Q: What surface does the binder cover on this target, a 4a-hydroxytetrahydrobiopterin dehydratase from Pseudomonadota?

A: Mainly an exposed strand, its flanking loops and neighbouring strands. All structures and outcomes here are computed predictions, with no binding measurements behind them.

Q: The target is: MADLPPEGWQLQQKPLMLTRRFNFPGYAQTRKFLDDLAVLSERDGCYPDLNFGKTHVSVTIAAAGAELSAAESDFAAAANQLAGKIE

The starting minibinder, our first parent, is: GSSSESSYEVTVEFGGVKKTLLVDPDAEYARFVSDVDGQKILVEIDLKKKKVTIDSSSKVEPEEFSIKRIQ

This is the structural model for those sequences.
Amino acid sequence: MADLPPEGWQLQQKPLMLTRRFNFPGYAQTRKFLDDLAVLSERDGCYPDLNFGKTHVSVTIAAAGAELSAAESDFAAAANQLAGKIE
Amino acid sequence: GSSSESSYEVTVEFGGVKKTLLVDPDAEYARFVSDVDGQKILVEIDLKKKKVTIDSSSKVEPEEFSIKRIQ
């Protein structure tokens, strides 16, 4: 269990990053998630790359340094919590 | 949406900075934040219209934009 990414996230090497695609039933839920992520980013100072459509958001958290930080992993876990509350 | 293609690579140049990101084949928009001259700049991309919008409070304009499929 050590060194595993937060549940549902993929860990990519070279470049080092966490990625996850979130799916939602409709545009309202997708928009809510995007808005909640923006709030989380401002709170934590972590700004992932996003790509999205009407019912999905793909989130990419690139490591700022040579290793993923606790802050980056915590952001990924917090994003999971936000998505879980929207359903 | 899924397809037999896996991802696209999008590159934007602005303010002397080059940003490359991967997007899903069914993505309609992309969004990221970059630092330019100590200022955080929100960049949004309409992938269907191939249009880049940069935070209007900045003086940074896009210099180059491209999309290429990785597979």
């Amino acid at each position: 269990m050590a060194d595993l990414p937060p549940e549902g996230w993929q860990l990519q090497q070279k470049p080092l990053m966490l990625t996850r695609r979130f799916n939602f039933p409709g545009y309202a839920q997708t928009r809510k998630f995007l808005d909640d992520l923006a709030v989380l980013s401002e709170r934590d100072g972590c700004y992932p790359d996003l790509n999205f459509g009407k019912t999905h958001v793909s989130v990419t958290i690139a490591a700022a340094g040579a290793e993923l930080s606790a802050a980056e992993s915590d952001f990924a876990a917090a994003a999971n919590q936000l998505a879980g509350k929207i359903e | 949406g899924s397809s037999s293609e896996s991802s696209y690579e999008v590159t934007v140049e602005f303010g002397g900075v080059k940003k490359t990101l991967l997007v899903d084949p069914d993505a309609e928009y992309a969004r990221f934040v970059s630092d330019v001259d100590g200022q955080k700049i929100l960049v949004e991309i309409d992938l269907k219209k191939k249009k880049v919008t940069i935070d209007s409070s900045s003086k940074v304009e896009p210099e180059e934009f491209s999309i290429k499929r990785i597979q």

The first trial makes A27G, F32H and V33G, where binder Ala27, Phe32 and Val33 rest against target Asn51, Asp49 and Tyr47, respectively. Does this undermine the parent's predicted fit?

A: Yes, severely. No reliable pose emerges. The glycines may remove packing and loosen the backbone, but the edits can't be judged separately.

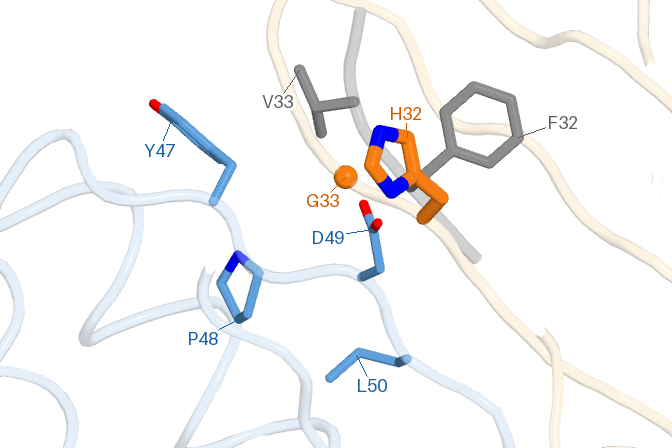
F32H and V33G overlaid on the parent's pose near target Tyr47 and Asp49, with old side chains gray, new ones orange and target residues blue. Throughout, dashed lines are the polar contacts of just the one model drawn; the text follows the consensus of the predictions, so the two can differ.

Q: Take V23L, D24H and R31M. Binder Val23 touches target Asn51; Asp24 pairs with target Arg21 and hydrogen-bonds to Asn51 and Ser58; Arg31 meets target Leu50 and Phe52. Is predicted binding impaired?

A: Yes, it's impaired. Leu23 and Met31 keep their contacts, but His24 only grazes its partners. Losing those polar bonds may outweigh the contacts gained from binder Leu21 and Asp26.

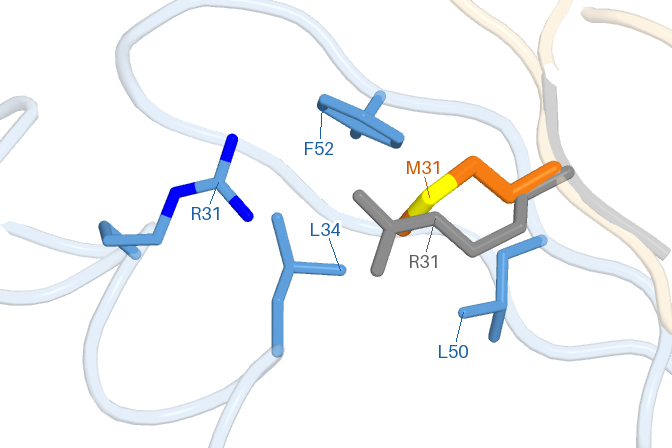
R31M beside target Leu34, Leu50 and Phe52.

Q: Binder Lys19 forms a salt bridge with target Asp49, Phe32 lies against that aspartate, and Lys40 against target Tyr47. Do K19F, F32Y and K40M improve predicted affinity?

A: No, it drops sharply, leaving no dependable pose. Phenylalanine cannot replace the charge pairing, which may be part of the cause.

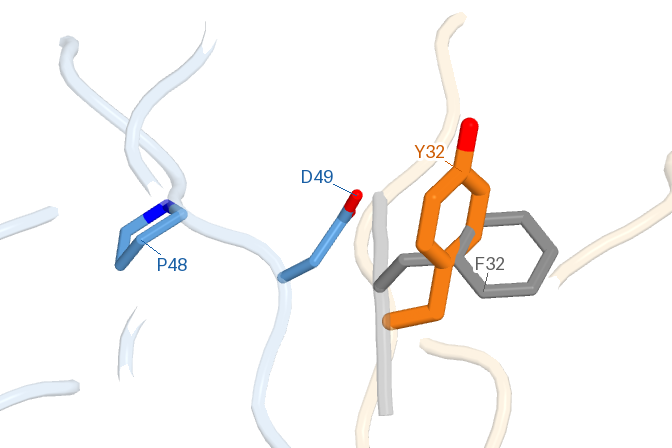
F32Y near target Pro48 and Asp49.

Q: V60A changes a binder loop residue with no lasting target contact. Is that a predicted downgrade?

A: No, an upgrade, and it becomes the parent. Ala60 doesn't engage the target either, and binder Phe32 eases off target Asp49, so the contacts don't explain the gain.

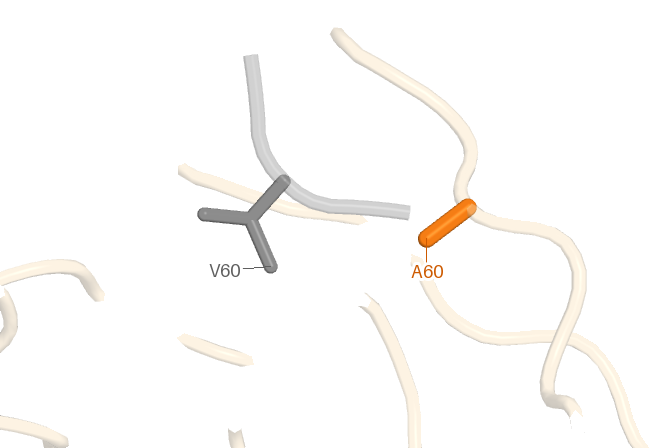
V60A, with the old binder overlaid on the new pose and no target residue nearby.

Q: D24S alone replaces the binder aspartate bonded to target Arg21, Asn51 and Ser58. Does it undermine the modelled interaction?

A: No, it keeps pace, though the parent stays. Ser24 gives up Arg21 and Ser58 but adds a hydrogen bond to target Asn51, while binder Asp26 settles against target His56. These changes may balance out.

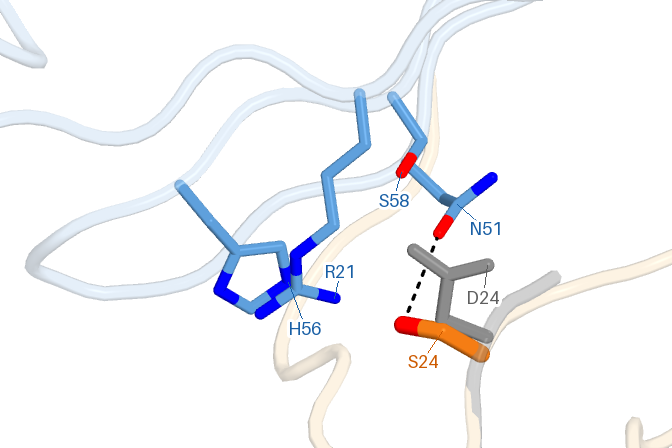
D24S among target Arg21, Asn51, His56 and Ser58.

Q: Now D24S comes with S3P and Y29F. Binder Asp24 has those same partners, Ser3 has none, and Tyr29 packs and pairs backbones with target Phe52. Is predicted binding impaired?

A: Not at all; it's enhanced, and all three edits carry forward. Ser24 bonds to target Asn51, Phe29 keeps the Phe52 contacts, and binder Asp26 packs and hydrogen-bonds with target His56. Pro3 makes no steady contact. Since D24S alone is neutral, the other edits probably contribute, perhaps by stiffening the chain or shedding an unneeded hydroxyl.

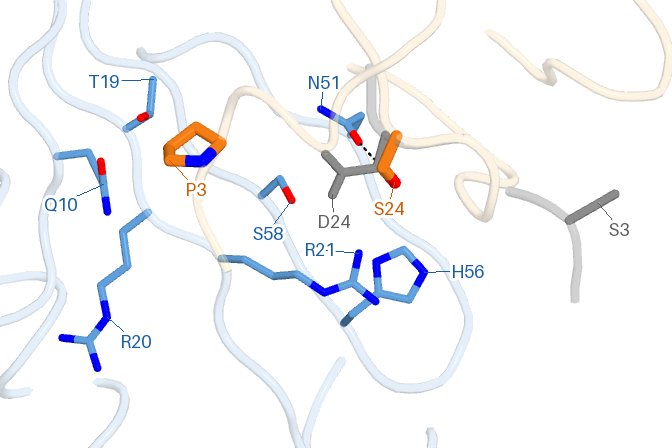
D24S and S3P with target Thr19, Arg21, Asn51 and His56.

Q: Binder Ser2 and Pro3 have no steady partners, and Val33 touches target Tyr47. Do S2P, P3F and V33L improve predicted affinity?

A: No, it drops. Positions 2 and 3 stay unengaged. Leu33 still reaches the tyrosine, but binder Lys40 no longer does, possibly crowded out by the longer side chain.

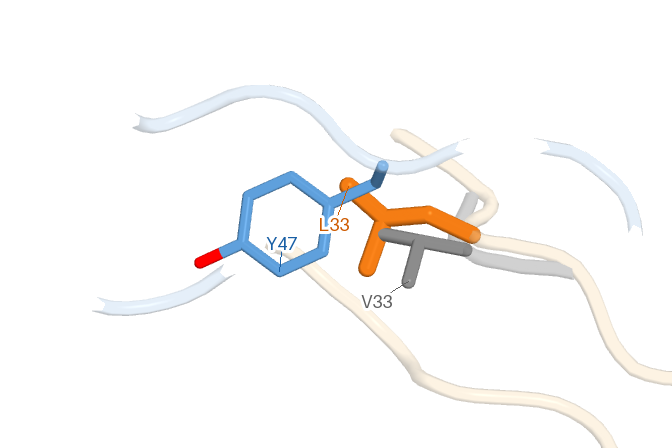
V33L beside target Tyr47.

Q: K19F, L21G and V23I alter one binder strand, where Lys19 and Leu21 contact target Asp49 and Val23 contacts target Asn51. Is this a predicted downgrade?

A: Yes, a large one. Phe19 and Gly21 lose Asp49, Ile23 scarcely reaches Asn51, and binder Ser24 and Asp26 lose hydrogen bonds. Removing both a charge pair and a packing side chain probably unseats this strand.

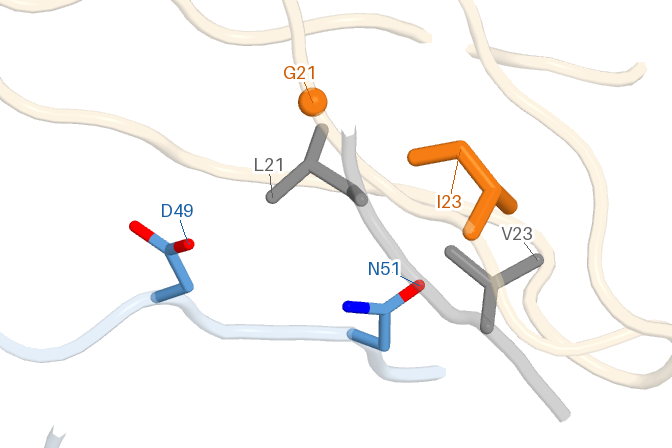
V23I and L21G near target Asp49 and Asn51.

Q: Binder Ser4 has no stable contact with the target. Does S4G undermine the predicted fit?

A: No, it keeps pace, and the parent is retained. Gly4 is equally unattached, so this side chain seems to matter little here.

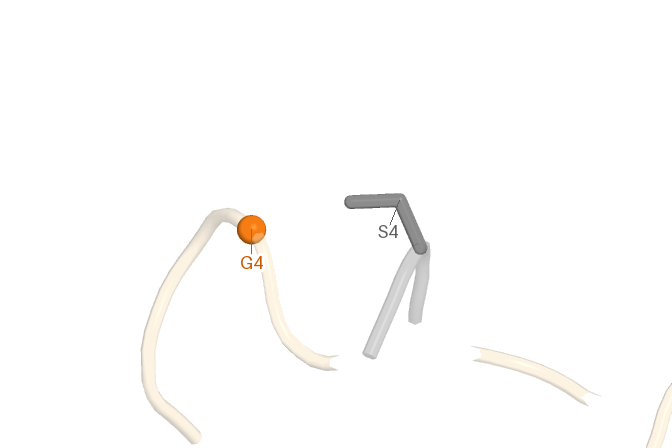
S4G, with the old binder overlaid on the new pose and no target residue nearby.

Q: Consider K19R, E28V and F29W. Binder Lys19 pairs with target Asp49, and Glu28 with target Lys54; Glu28 and Phe29 both bond to target Phe52's backbone. Is predicted binding impaired?

A: Yes, impaired. Arg19 keeps its salt bridge, the backbone bonds survive, and Trp29 spreads onto target Gly53 and Lys54. But Val28 cannot pair with the lysine, and binder Asp26 leaves target His56. The added bulk apparently doesn't repay those losses.

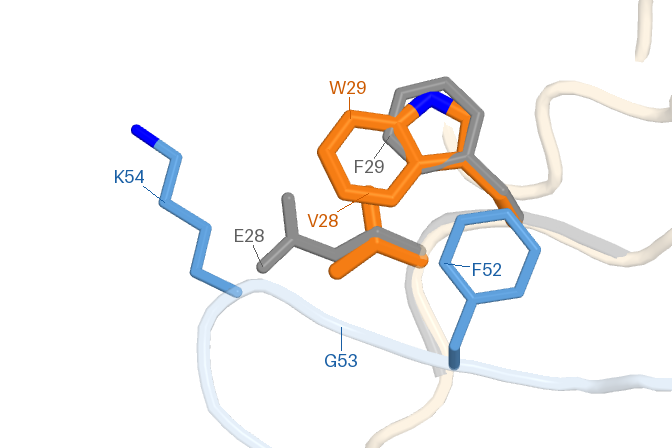
F29W and E28V against target Phe52, Gly53 and Lys54.

Q: Binder Leu22 makes a backbone hydrogen bond to target Asn51, Glu28 engages target Phe52 through Lys54, and Phe32 just brushes target Asp49. Do L22N, E28I and F32Y improve predicted affinity?

A: No, it falls steeply, with no trustworthy pose. Isoleucine cannot form the Lys54 salt bridge, though either companion edit could matter as much.

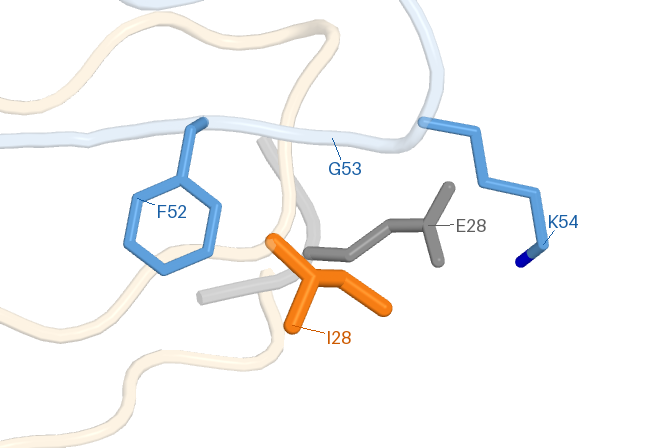
E28I overlaid on the parent's pose near target Phe52, Gly53 and Lys54.

Q: What about F29Y, R31E and F32Y? Binder Phe29 and Arg31 pair backbones with target Phe52 and Leu50, respectively, and Phe32 skims target Asp49. Is this a predicted downgrade?

A: Yes, a severe one, with no convincing pose. Tyr29 is tolerated in earlier parents, so suspicion falls on the charge reversal and Tyr32. Every variant carrying Tyr32 lacks a reliable pose, but none isolates it.

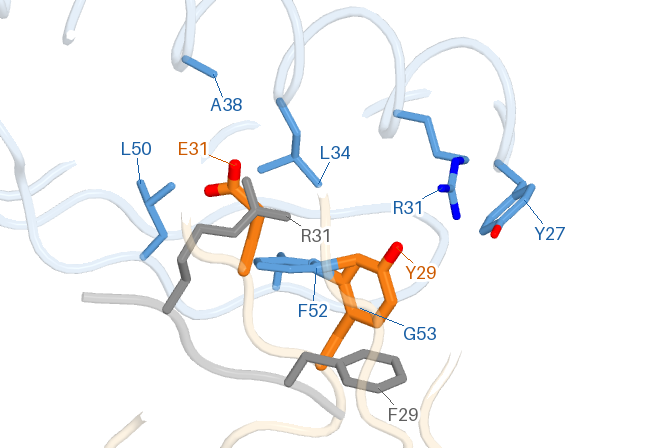
R31E and F29Y near target Arg31, Leu34, Leu50 and Phe52.

Q: A27T changes only the binder loop alanine lying against target Asn51. Does it undermine the modelled interaction?

A: Yes, badly. Thr27 still touches Asn51, but binder Ser24 loses its hydrogen bonds to that residue and Ala30 loses its packing. The branched side chain probably needs more room than this spot allows.

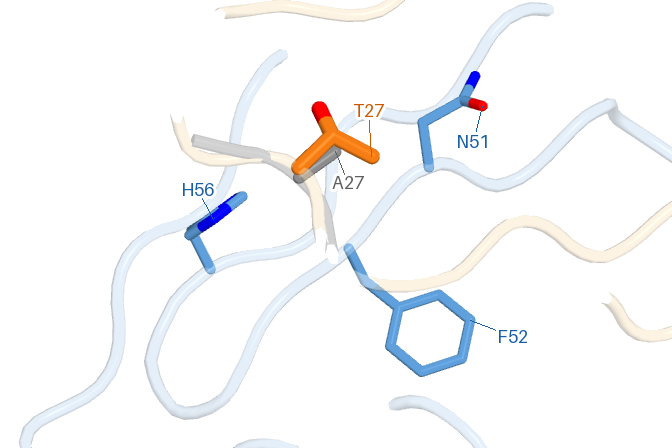
A27T beside target Asn51, Phe52 and His56.

Q: Binder Pro3 has no steady partner, Leu21 rests on target Asp49, and Lys40 on target Tyr47. Is predicted binding impaired by P3H, L21V and K40F?

A: Yes, it's weakened. His3 stays unengaged and Phe40 keeps the tyrosine contact, but Val21 hardly reaches Asp49. Binder Ala30 also leaves target Asn51, and Asp26 loses its bond to target His56. Shortening residue 21 may let the interface shift.

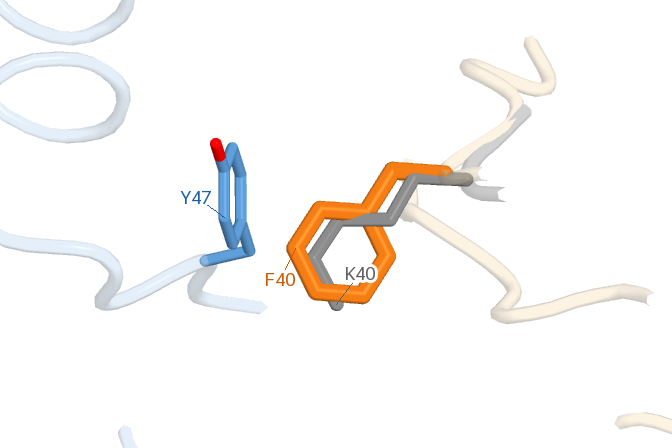
K40F beside target Tyr47.

Q: Binder Ser2 lies free, while Leu22's backbone and Ala27 both meet target Asn51. Do S2D, L22V and A27G improve predicted affinity?

A: No, it drops greatly. Asp2 finds no partner, Val22 loses the hydrogen bond, and Gly27 barely makes contact. Binder Phe29 gains a backbone bond to Asn51, but Ala30 slips off it. Glycine may leave a gap where threonine crowds, although A27G is never tried alone.

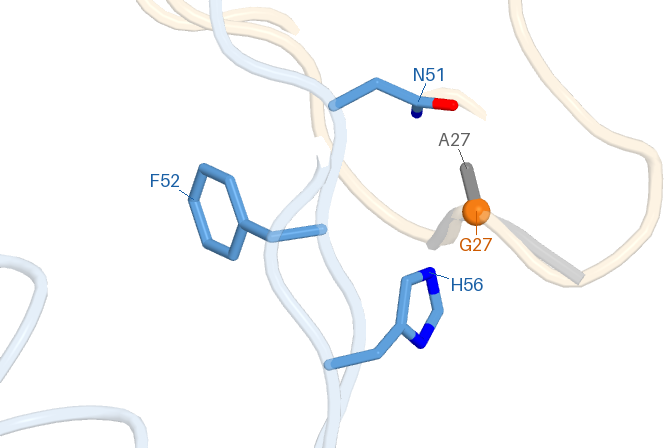
A27G near target Asn51, Phe52 and His56.

Q: Binder Lys19 pairs with target Asp49, Ala30 touches target Asn51, and Val33 touches target Tyr47. Do K19E, A30L and V33Q amount to a predicted downgrade?

A: Yes, a major one. Leu30 and Gln33 keep their partners, but Glu19 loses Asp49, plausibly through repulsion. Binder Lys40 leaves target Tyr47, and binder Arg31 moves off target Phe52 toward the target's own like-charged Arg31.

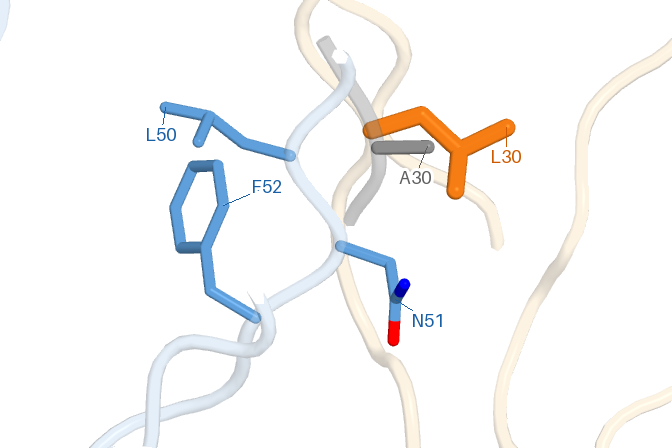
A30L beside target Leu50, Asn51 and Phe52.

Q: S6L, T20S and P62L change binder residues that have no steady target contacts. Do they undermine the parent's predicted fit?

A: No, they build on it, and all are kept. Leu6 packs against target Thr19, Ser20 grazes target Asp49, and Leu62 stays unengaged. The leucine at position 6 may help by burying more surface, though its share isn't isolated.

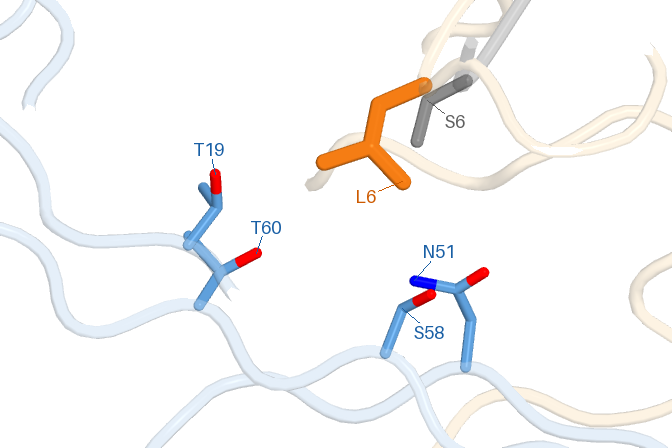
S6L near target Thr19, Asn51, Ser58 and Thr60.

Q: Which design is best overall?

A: That last one, predicted to be far better than the start, with a confidently modelled interface. It carries S3P, S6L, T20S, D24S, Y29F, V60A and P62L: GSPSELSYEVTVEFGGVKKSLLVSPDAEFARFVSDVDGQKILVEIDLKKKKVTIDSSSKAELEEFSIKRIQ

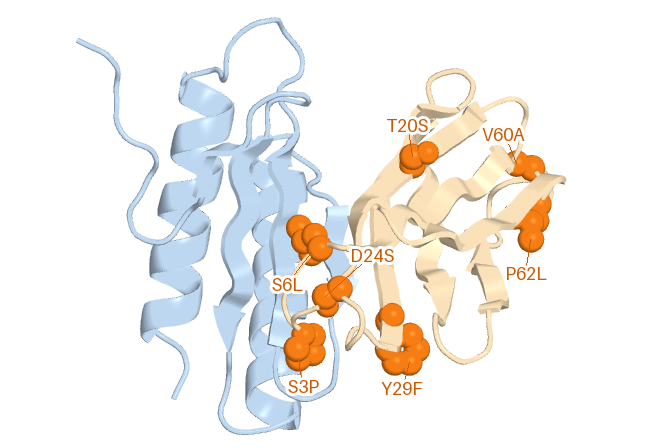
The final complex, target pale blue and binder pale orange, with changed side chains as orange spheres.

Q: What does this target want from a binder?

A: The predictions favor backbone pairing from binder residues 28, 29 and 31 to target Leu50 and Phe52, with phenylalanine at 29 packing alongside. They favor a snug surround for target Asn51: binder Leu22's backbone, Val23, a small hydrogen-bonding residue at 24, and alanines at 27 and 30.

Around that centre, they favor complementary charges, with binder Lys19 facing target Asp49, Asp26 facing Arg21, and Glu28 facing Lys54. Binder Leu21 packs on target Asp49, Val33 and Lys40 cover target Tyr47, and Leu6 extends the interface to target Thr19.

The clearest thing to avoid is threonine at binder position 27. The predictions also disfavor glycine there, removing the charges at 19 or 28, shrinking Leu21, and replacing Leu22 or Phe32, though those warnings rest on combined edits.